# Designing a nanobody against a putative PemK

How does a binder grip a surface that mixes exposed backbone, aromatic rings and charges of both signs? Backbone needs well-aimed hydrogen bonds, rings need cover, and charges stripped of water need new partners. This site on a putative PemK from Actinomycetes poses all these problems to a nanobody. The structures and binding outcomes here are all computed, and none has been measured.

Target sequence: MIRGAVYRVDLGEARRGHEQRSRRYGLVLSPTDMAWSVATIVPTSTRAQPAVFRPEIELGGVPTRFLVDQLRSIDVRFLHGEPAYFLHREEFEEVEVAVSRYLGL

Starting nanobody: QVQLVESGGGLVQTGDSLRLSCAASGRIDDNYILGWFRQAPGKERELVAAIIIYYNATYYADFAKGRFTISRDNAKNMLYLRMSSLKPEDTAVYYCAAQSGRLTLSRPENYDYWGQGTQVTVSS

The predicted pose of the binder on its target:
């Protein structure tokens, strides 16, 4: 997994009364050089409520929020395919600032 | 604007190694992704390997893992592809490419700049 890459994520969660799975994307924050079975991600959403800790960045022309308040570690098996997007330096730095502020660092 | 020129292609035997070079000119900052693609006769261009400059990260197609190495010399503005354990199915025109976007690595349409290509032929 590549730090700074956005992957498709299959979280396996289903909405009530609908599909058993939902498809989302996640930005990998964990180090690229580590051979771990777990990655730490920031989930993304095009529909989530705005917040100061949810940076909005255009991915493929679509405004997308990075849900720092939902930061989580997941098994790398849930990260599918090649990276869909990479954040530019400025965009990744914006997410890093948001993570640091959210966590009180 | 960016200009890319490949060199180092040629005729080699199965099992040989070969190093391709790509000289880049123009403005390449750390938000660029640089890649090698290949195109065999009658086939679509396919990604071989890429470098994501800002993250200092590399990506390889499955067929390239363990055999090919992408590297960059920033001071000389050079991109390299070292190919080892070459097989006849590696025969193709190899292209150097660059994108200033942040899009999927494997899609040729995401790359804004292309070299002319260099032929690699691997005989059995």
């Amino acid at each position: 997994m590549i730090r700074g890459a956005v992957y498709r994520v299959d979280l396996g969660e289903a909405r009530r009364g609908h599909e058993q799975r939902s498809r989302r994307y996640g930005l990998v924050l964990s180090p690229t050089d580590m051979a771990w079975s777990v990655a730490t991600i920031v989930p993304t959403s095009t529909r989530a409520q705005p917040a100061v800790f949810r940076p909005e960045i255009e991915l493929g022309g679509v405004p997308t929020r990075f849900l720092v308040d939902q930061l989580r570690s997941i098994d790398v098996r849930f990260l599918h395919g090649e990276p869909a997007y990479f954040l530019h330096r400025e965009e990744f730095e914006e997410v890093e600032v948001a993570v640091s502020r959210y966590l009180g660092l | 604007q960016v200009q890319l020129v490949e060199s180092g292609g040629g005729l080699v035997q199965t099992g040989d190694s070969l190093r391709l070079s790509c000289a880049a000119s123009g403005r390449i900052d750390d938000n660029y992704i640089l890649g090698w693609f290949r195109q065999a006769p009658g086939k679509e261009r396919e990604l071989v390997a890429a470098i994501i400059i800002y993250y200092n990260a590399t990506y390889y197609a499955d067929f390239a893992k363990g055999r090919f190495t992408i590297s960059r010399d920033n001071a000389k503005n050079m991109l390299y592809l070292r190919m080892s354990s070459l097989k006849p199915e590696d025969t193709a025109v190899y292209y150097c490419a660059a994108q200033s976007g942040r899009l999927t690595l494997s899609r040729p349409e995401n790359y804004d700049y292309w070299g002319q290509g260099t032929q690699v032929t691997v005989s059995s």

Numbering runs sequentially along each chain and follows no antibody scheme. At the start, the binder's third recognition loop, CDR3, hydrogen-bonds along the target from Glu82 to His88. CDR1 meets the target's His88, Arg89 and Glu90, and all three loops contact its Phe86. Each mutant is made from the best design so far, and every mutation is in the binder.

## The polar edges of the site

The first mutant combines tyrosine 54 to arginine, glycine 101 to asparagine and serine 106 to tyrosine. Tyr54 in CDR2 rests against the target's Arg89, Gly101 grazes its His88, and Ser106 hydrogen-bonds to its Glu82. This variant is predicted to be far less able to bind. No reliable complex emerges. Placing arginine beside arginine may contribute, but the mutations cannot be judged separately.

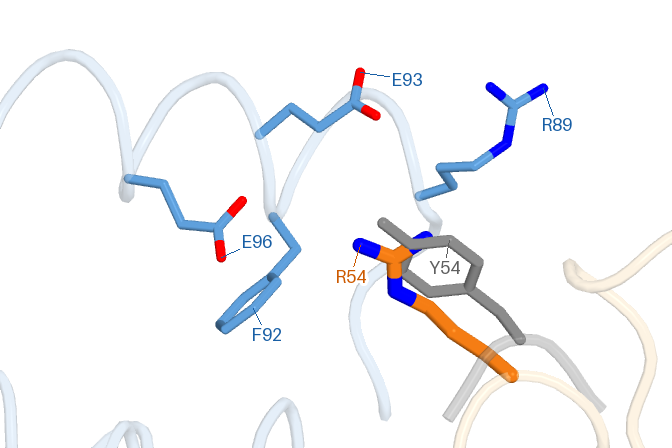
Tyrosine 54 to arginine near target Arg89 and Phe92, with the old side chain gray, the new one orange and target residues blue. In every panel, a dashed line is a polar contact in that particular model; a bond that most other predictions lack is treated as absent in the text.

Next come tyrosine 54 to serine, alanine 57 to threonine and serine 100 to tyrosine. Tyr54 covers the target's Arg89, Ala57 brushes its Ile2, and the Ser100 backbone bonds to its His88. The modelled interface is much less stable, with no dependable pose. Both mutants so far remove Tyr54, suggesting, without proving, that its ring matters.

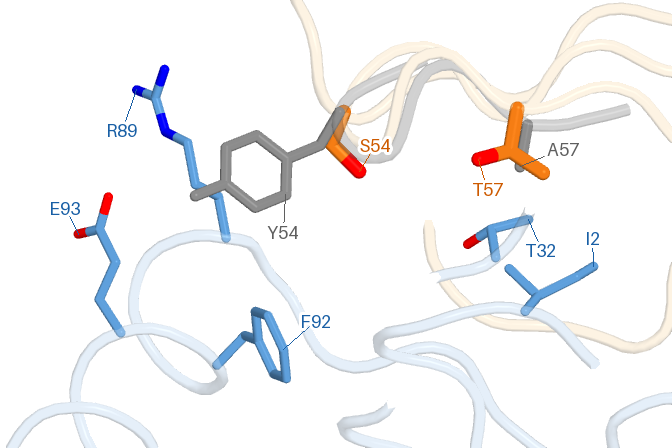
Tyrosine 54 to serine and alanine 57 to threonine, with target Ile2 and Arg89.

Asparagine 31 to aspartate changes CDR1 alone. Asn31 lies against the target's His88 and hydrogen-bonds to its Glu90 and Arg89 backbone. In the model, the binder appears to bind far less tightly. Asp31 bonds to His88 instead, and the binder's Ser100 loses its bond there. Aspartate keeps the shape but cannot donate a side-chain hydrogen bond, and it probably repels Glu90.

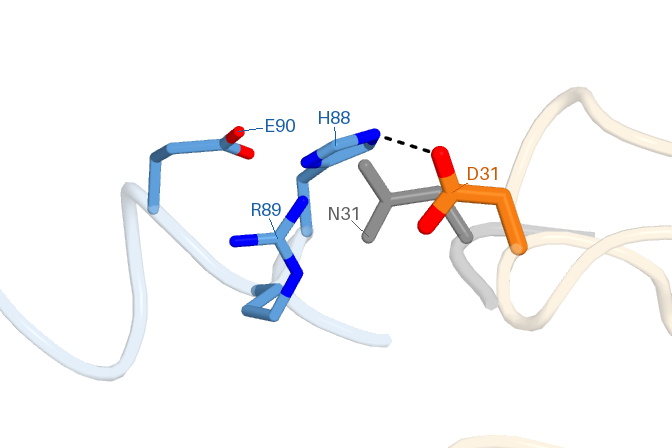
Asparagine 31 to aspartate beside target His88, Arg89 and Glu90.

Another mutant joins asparagine 31 to tyrosine, glycine 101 to glutamate and arginine 102 to glutamate. Asn31 and Gly101 flank the target's His88. Arg102 pairs backbones with its Phe86, bonds to its Glu58 backbone and forms a salt bridge with its Glu91. The prediction is a large regression from the best design so far, with no trustworthy placement. Extra acids near Glu91 and the loss of Asn31 are both plausible causes.

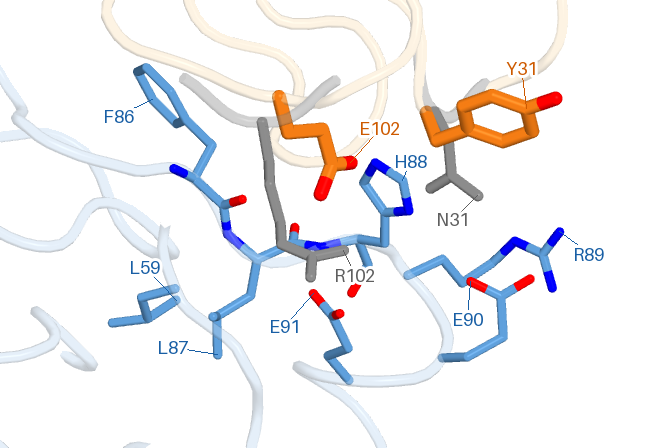
Arginine 102 to glutamate and asparagine 31 to tyrosine, overlaid on the earlier pose near target His88, Glu90 and Glu91.

Now take aspartate 30 to tyrosine, isoleucine 33 to valine and serine 106 to alanine. The original residues respectively form a salt bridge with the target's Arg89, press on its Phe86 and bond to its Glu82. Predicted affinity drops sharply. The complex is too uncertain to inspect, though losing a charge, a methyl group and a hydroxyl could weaken separate anchors at once.

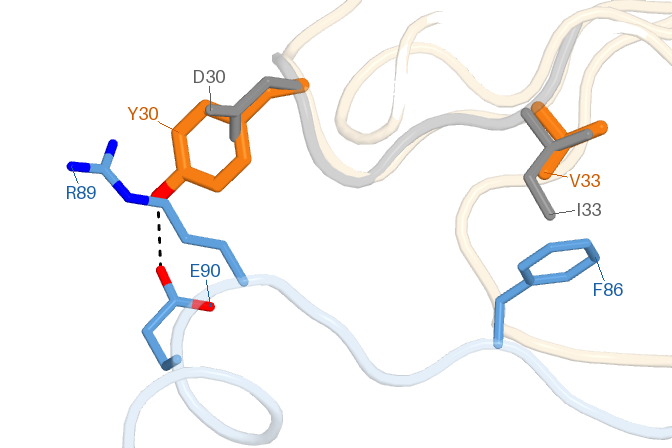
Aspartate 30 to tyrosine and isoleucine 33 to valine, with target Phe86 and Arg89.

Tyrosine 59 to arginine comes with arginine 102 to serine and serine 106 to asparagine. Tyr59 skims the target's Glu82, Ser106 bonds to it, and Arg102 lies across its Phe86, His88 and Glu91. This mutant is expected to be much less able to bind, and no clear pose is found. Serine may be too small to cover the target's rings, although its effect is not isolated.

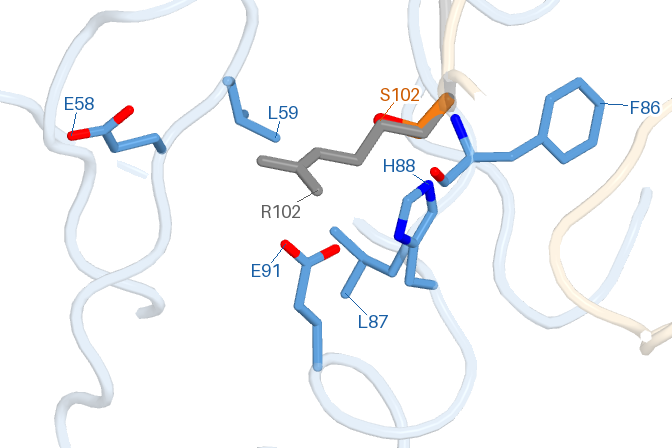
Arginine 102 to serine near target Phe86, His88 and Glu91.

## CDR3 along the target's strand

Threonine 104 to arginine alters a residue that touches the target's Glu82 and hydrogen-bonds to its Ala84 backbone. The computed interface is about as stable as before. Arg104 packs against both residues without the Ala84 bonds, so added packing may offset lost bonding. The starting design stays in place.

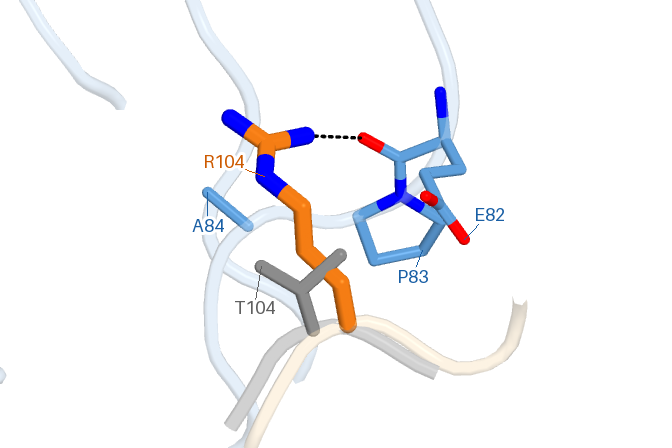
Threonine 104 to arginine beside target Glu82, Pro83 and Ala84.

The next mutations are alanine 57 to leucine, threonine 58 to arginine and arginine 102 to lysine. Ala57 just reaches the target's Ile2, Thr58 has no lasting contact, and Arg102 bridges to its Glu91. Binding appears less tight in the prediction. Lys102 preserves arginine's contacts and Leu57 packs against Ile2, but the binder's Ile33 leaves the target's Phe86, and Ser106 loses its backbone bond to Glu82. Those more distant losses may outweigh the gain.

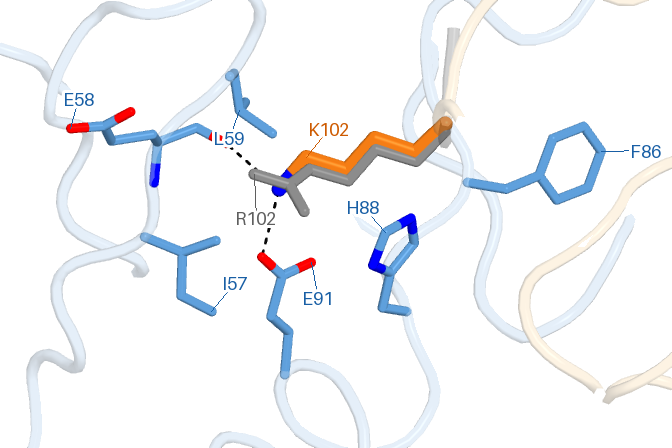
Arginine 102 to lysine among target Glu58, Phe86, His88 and Glu91.

## Around the target's His88

Asparagine 31 to glutamine lengthens the amide that bonds to the target's Arg89 backbone and Glu90. The model marks a step back from the best design so far. Gln31 bonds to His88 instead, while the binder's Ser100 and Arg102 lose bonds to the target's His88 and Glu58. The extra methylene probably misplaces the amide.

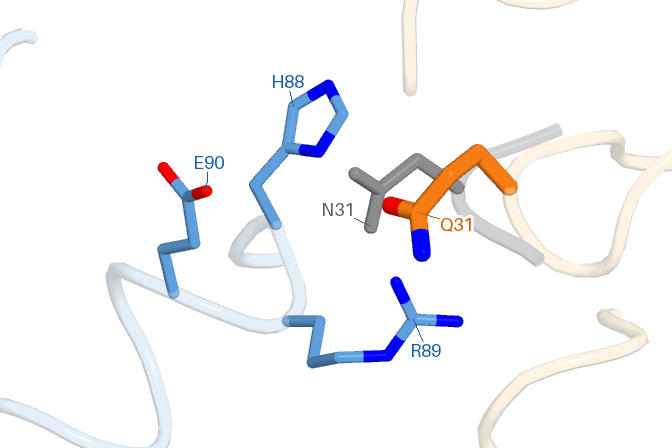
Asparagine 31 to glutamine, with target His88, Arg89 and Glu90.

Glycine 101 to methionine adds a side chain where the binder only grazes the target's His88. Predicted affinity decreases. Met101 finds no steady partner, and its neighbours Ser100 and Arg102 again lose their bonds to His88 and Glu58. Methionine seems to disturb the loop and offer nothing in return.

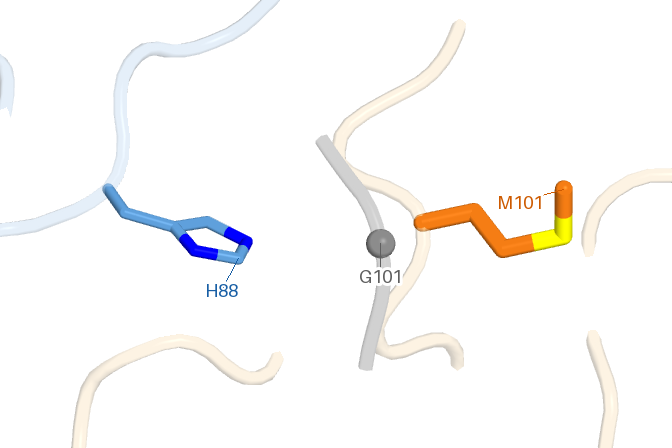
Glycine 101 to methionine near target His88.

Asparagine 31 to phenylalanine puts a ring in place of the amide bonded to the target's Arg89 and Glu90. The variant is predicted to be far less able to bind, and it has no convincing pose. Together with the aspartate and glutamine mutants, this suggests a need for a short, neutral hydrogen-bond donor.

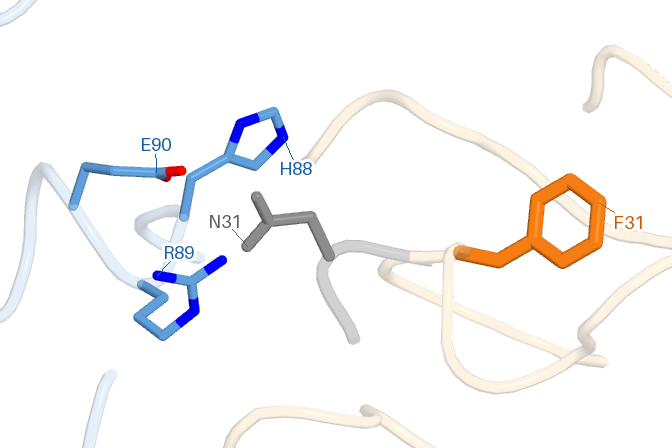
Asparagine 31 to phenylalanine, overlaid on the earlier pose beside target His88, Arg89 and Glu90.

## The face from Glu82 to Phe86

Leucine 103 to glycine removes a CDR3 side chain that rests on the target's Tyr85. The interface is predicted to be more stable, and this mutant becomes the best design so far. Gly103 merely brushes the target's Ala84, so contacts do not explain the gain. Glycine may let the loop adopt a less strained shape.

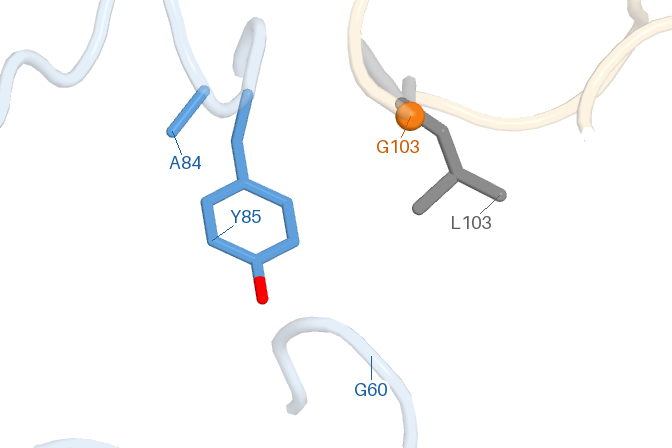
Leucine 103 to glycine near target Ala84 and Tyr85.

With Gly103 retained, consider aspartate 30 to valine, arginine 102 to tyrosine and leucine 105 to phenylalanine. Asp30 and Arg102 form salt bridges with the target's Arg89 and Glu91, and Leu105 covers its Phe86. Modelled binding appears far less tight. Val30 only packs against Arg89. Tyr102 bonds to His88 and Glu91 but loses the Phe86 backbone pairing. Phe105 adds contact with the target's Pro83, while the binder's Thr104 loses a bond to Ala84. The new packing probably cannot repay the lost salt bridges and backbone bonds.

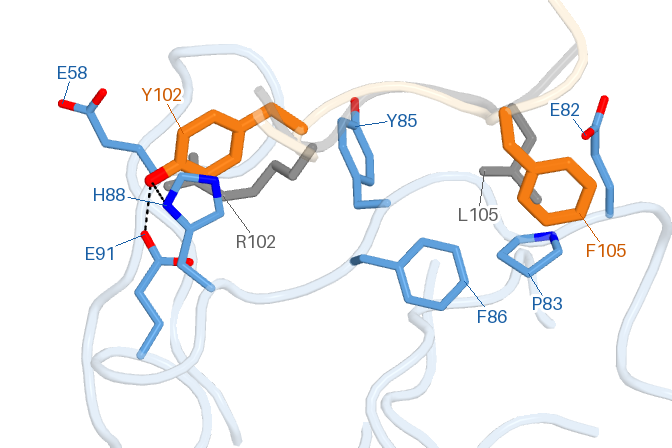
Arginine 102 to tyrosine and leucine 105 to phenylalanine, with target Pro83, Phe86, His88 and Glu91.

Isoleucine 52 to threonine accompanies leucine 105 to methionine and serine 106 to phenylalanine. Ile52 and Leu105 contact the target's Phe86, and Ser106 bonds to its Glu82. The computed result is a regression from the best design so far. Thr52 and Met105 still reach Phe86, but Phe106 has no steady contact, and the binder's Thr104 loses its hold on Glu82. That edge of the interface seems to loosen.

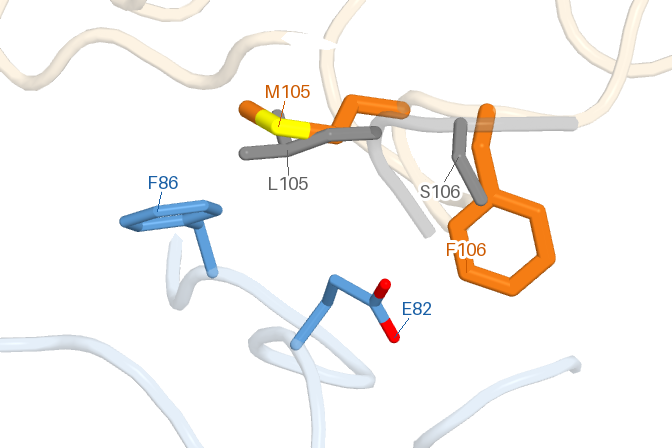
Leucine 105 to methionine and serine 106 to phenylalanine, with target Glu82 and Phe86.

Next are tyrosine 59 to arginine, serine 100 to lysine and threonine 104 to arginine. Tyr59 now rests on the target's Glu82 and Pro83, Ser100 bonds through its backbone to His88, and Thr104 contacts Glu82 and Ala84. Predicted affinity increases, and all three mutations are carried forward. Arg59 packs against the target's Ile2 and forms a salt bridge with its Asp33. Lys100 keeps the His88 bond, and Arg104 bonds to the Glu82 backbone. Positive charge may suit this acidic edge, but credit stays shared: Arg104 alone made little difference earlier, and Arg59 also appeared in a much poorer mutant.

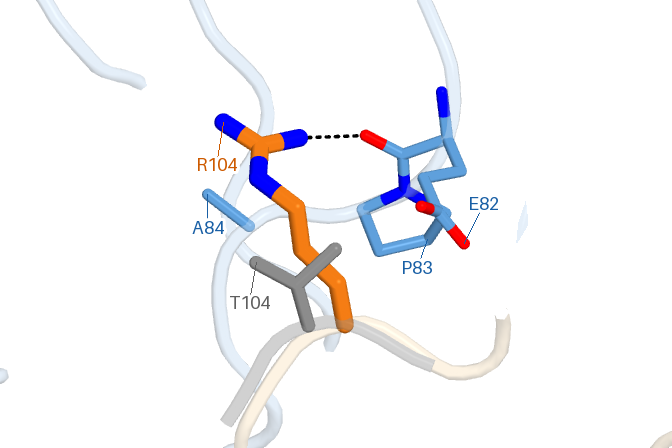
Threonine 104 to arginine, with target Glu82, Pro83 and Ala84.

Another mutant combines lysine 100 to threonine, glycine 101 to serine and glycine 103 to leucine. The Lys100 backbone bonds to the target's His88, Gly101 grazes that residue, and Gly103 skims its Ala84 and Phe86. This variant is expected to be less able to bind. Thr100 loses the bond, Ser101 brushes the target's Tyr85, and Leu103 packs against Tyr85 again. The result fits the earlier preference for glycine at 103, though the lost bond may also matter.

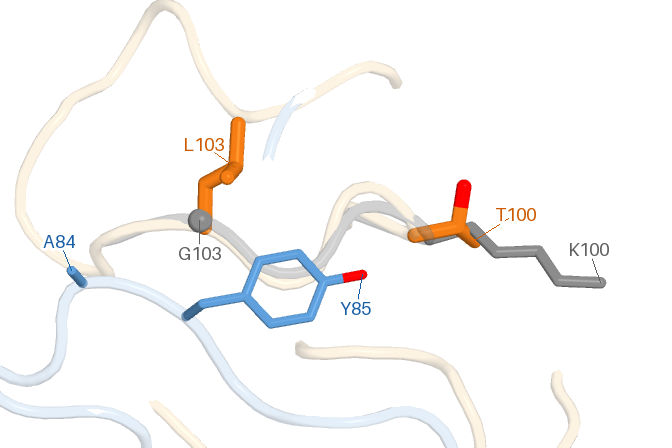
Glycine 103 to leucine and lysine 100 to threonine, with target Ala84 and Tyr85.

Now consider glycine 101 to asparagine, arginine 102 to leucine and arginine 107 to glutamate. Gly101 lightly touches the target's His88, Arg102 pairs with its Phe86 backbone and bridges to its Glu91, and Arg107 has no lasting contact. The modelled interface is more stable, so these mutations are kept. Leu102 gives up the salt bridge but keeps the backbone pairing and covers Phe86 and His88, while the binder's Arg104 regains backbone pairing with Ala84. Asn101 still only grazes His88, and Glu107 sits near the like-charged Glu82. Better backbone alignment may outweigh the electrostatic costs, but no single mutation can claim the gain.

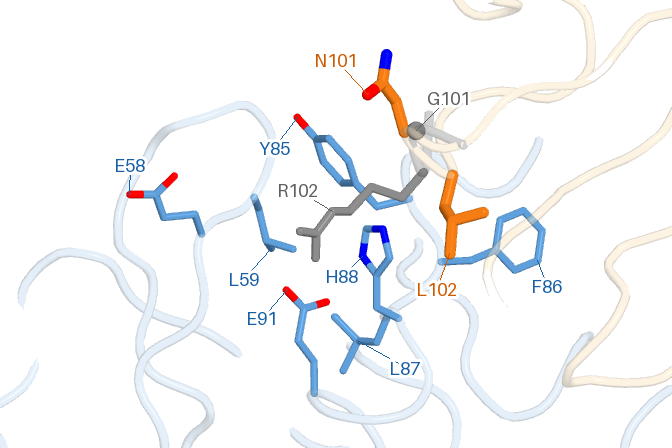
Arginine 102 to leucine and glycine 101 to asparagine, with target Phe86, His88 and Glu91.

## What the site asks of a binder

This last mutant is the best overall, with a confidently modelled interface and far better predicted binding than the start. It carries Arg59, Lys100, Asn101, Leu102, Gly103, Arg104 and Glu107.

Final nanobody: QVQLVESGGGLVQTGDSLRLSCAASGRIDDNYILGWFRQAPGKERELVAAIIIYYNATRYADFAKGRFTISRDNAKNMLYLRMSSLKPEDTAVYYCAAQKNLGRLSEPENYDYWGQGTQVTVSS

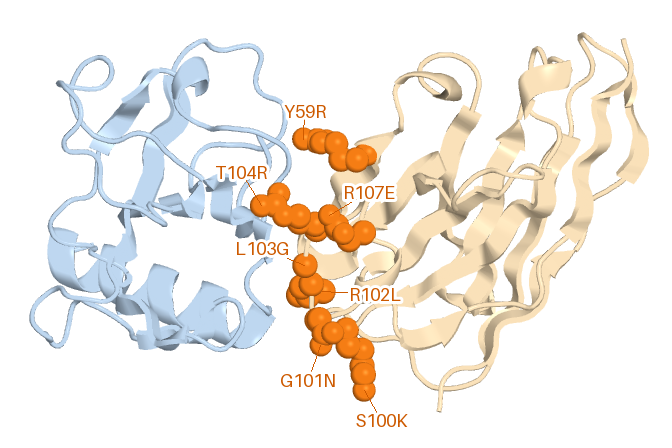
The final complex, with the target pale blue, the binder pale orange and side chains that differ from the start as orange spheres.

The predictions favor a CDR3 whose backbone bonds to the target's His88, Phe86 and Ala84 through binder positions 100, 102 and 104. Nonpolar side chains at binder positions 33, 52, 102 and 105, together with Tyr55, cover the target's Phe86, and a salt bridge from 102 is dispensable. The clearest preferences, both from single mutations, are asparagine at 31 and glycine over leucine at 103.

Combined mutants give weaker support for keeping the binder's Asp30 and Tyr54 against the target's Arg89, Ser106 against its Glu82, and Arg59 against its Asp33. The predictions discourage an acid, a longer amide or a ring at 31, methionine at 101, and added packing that comes at the expense of backbone hydrogen bonds.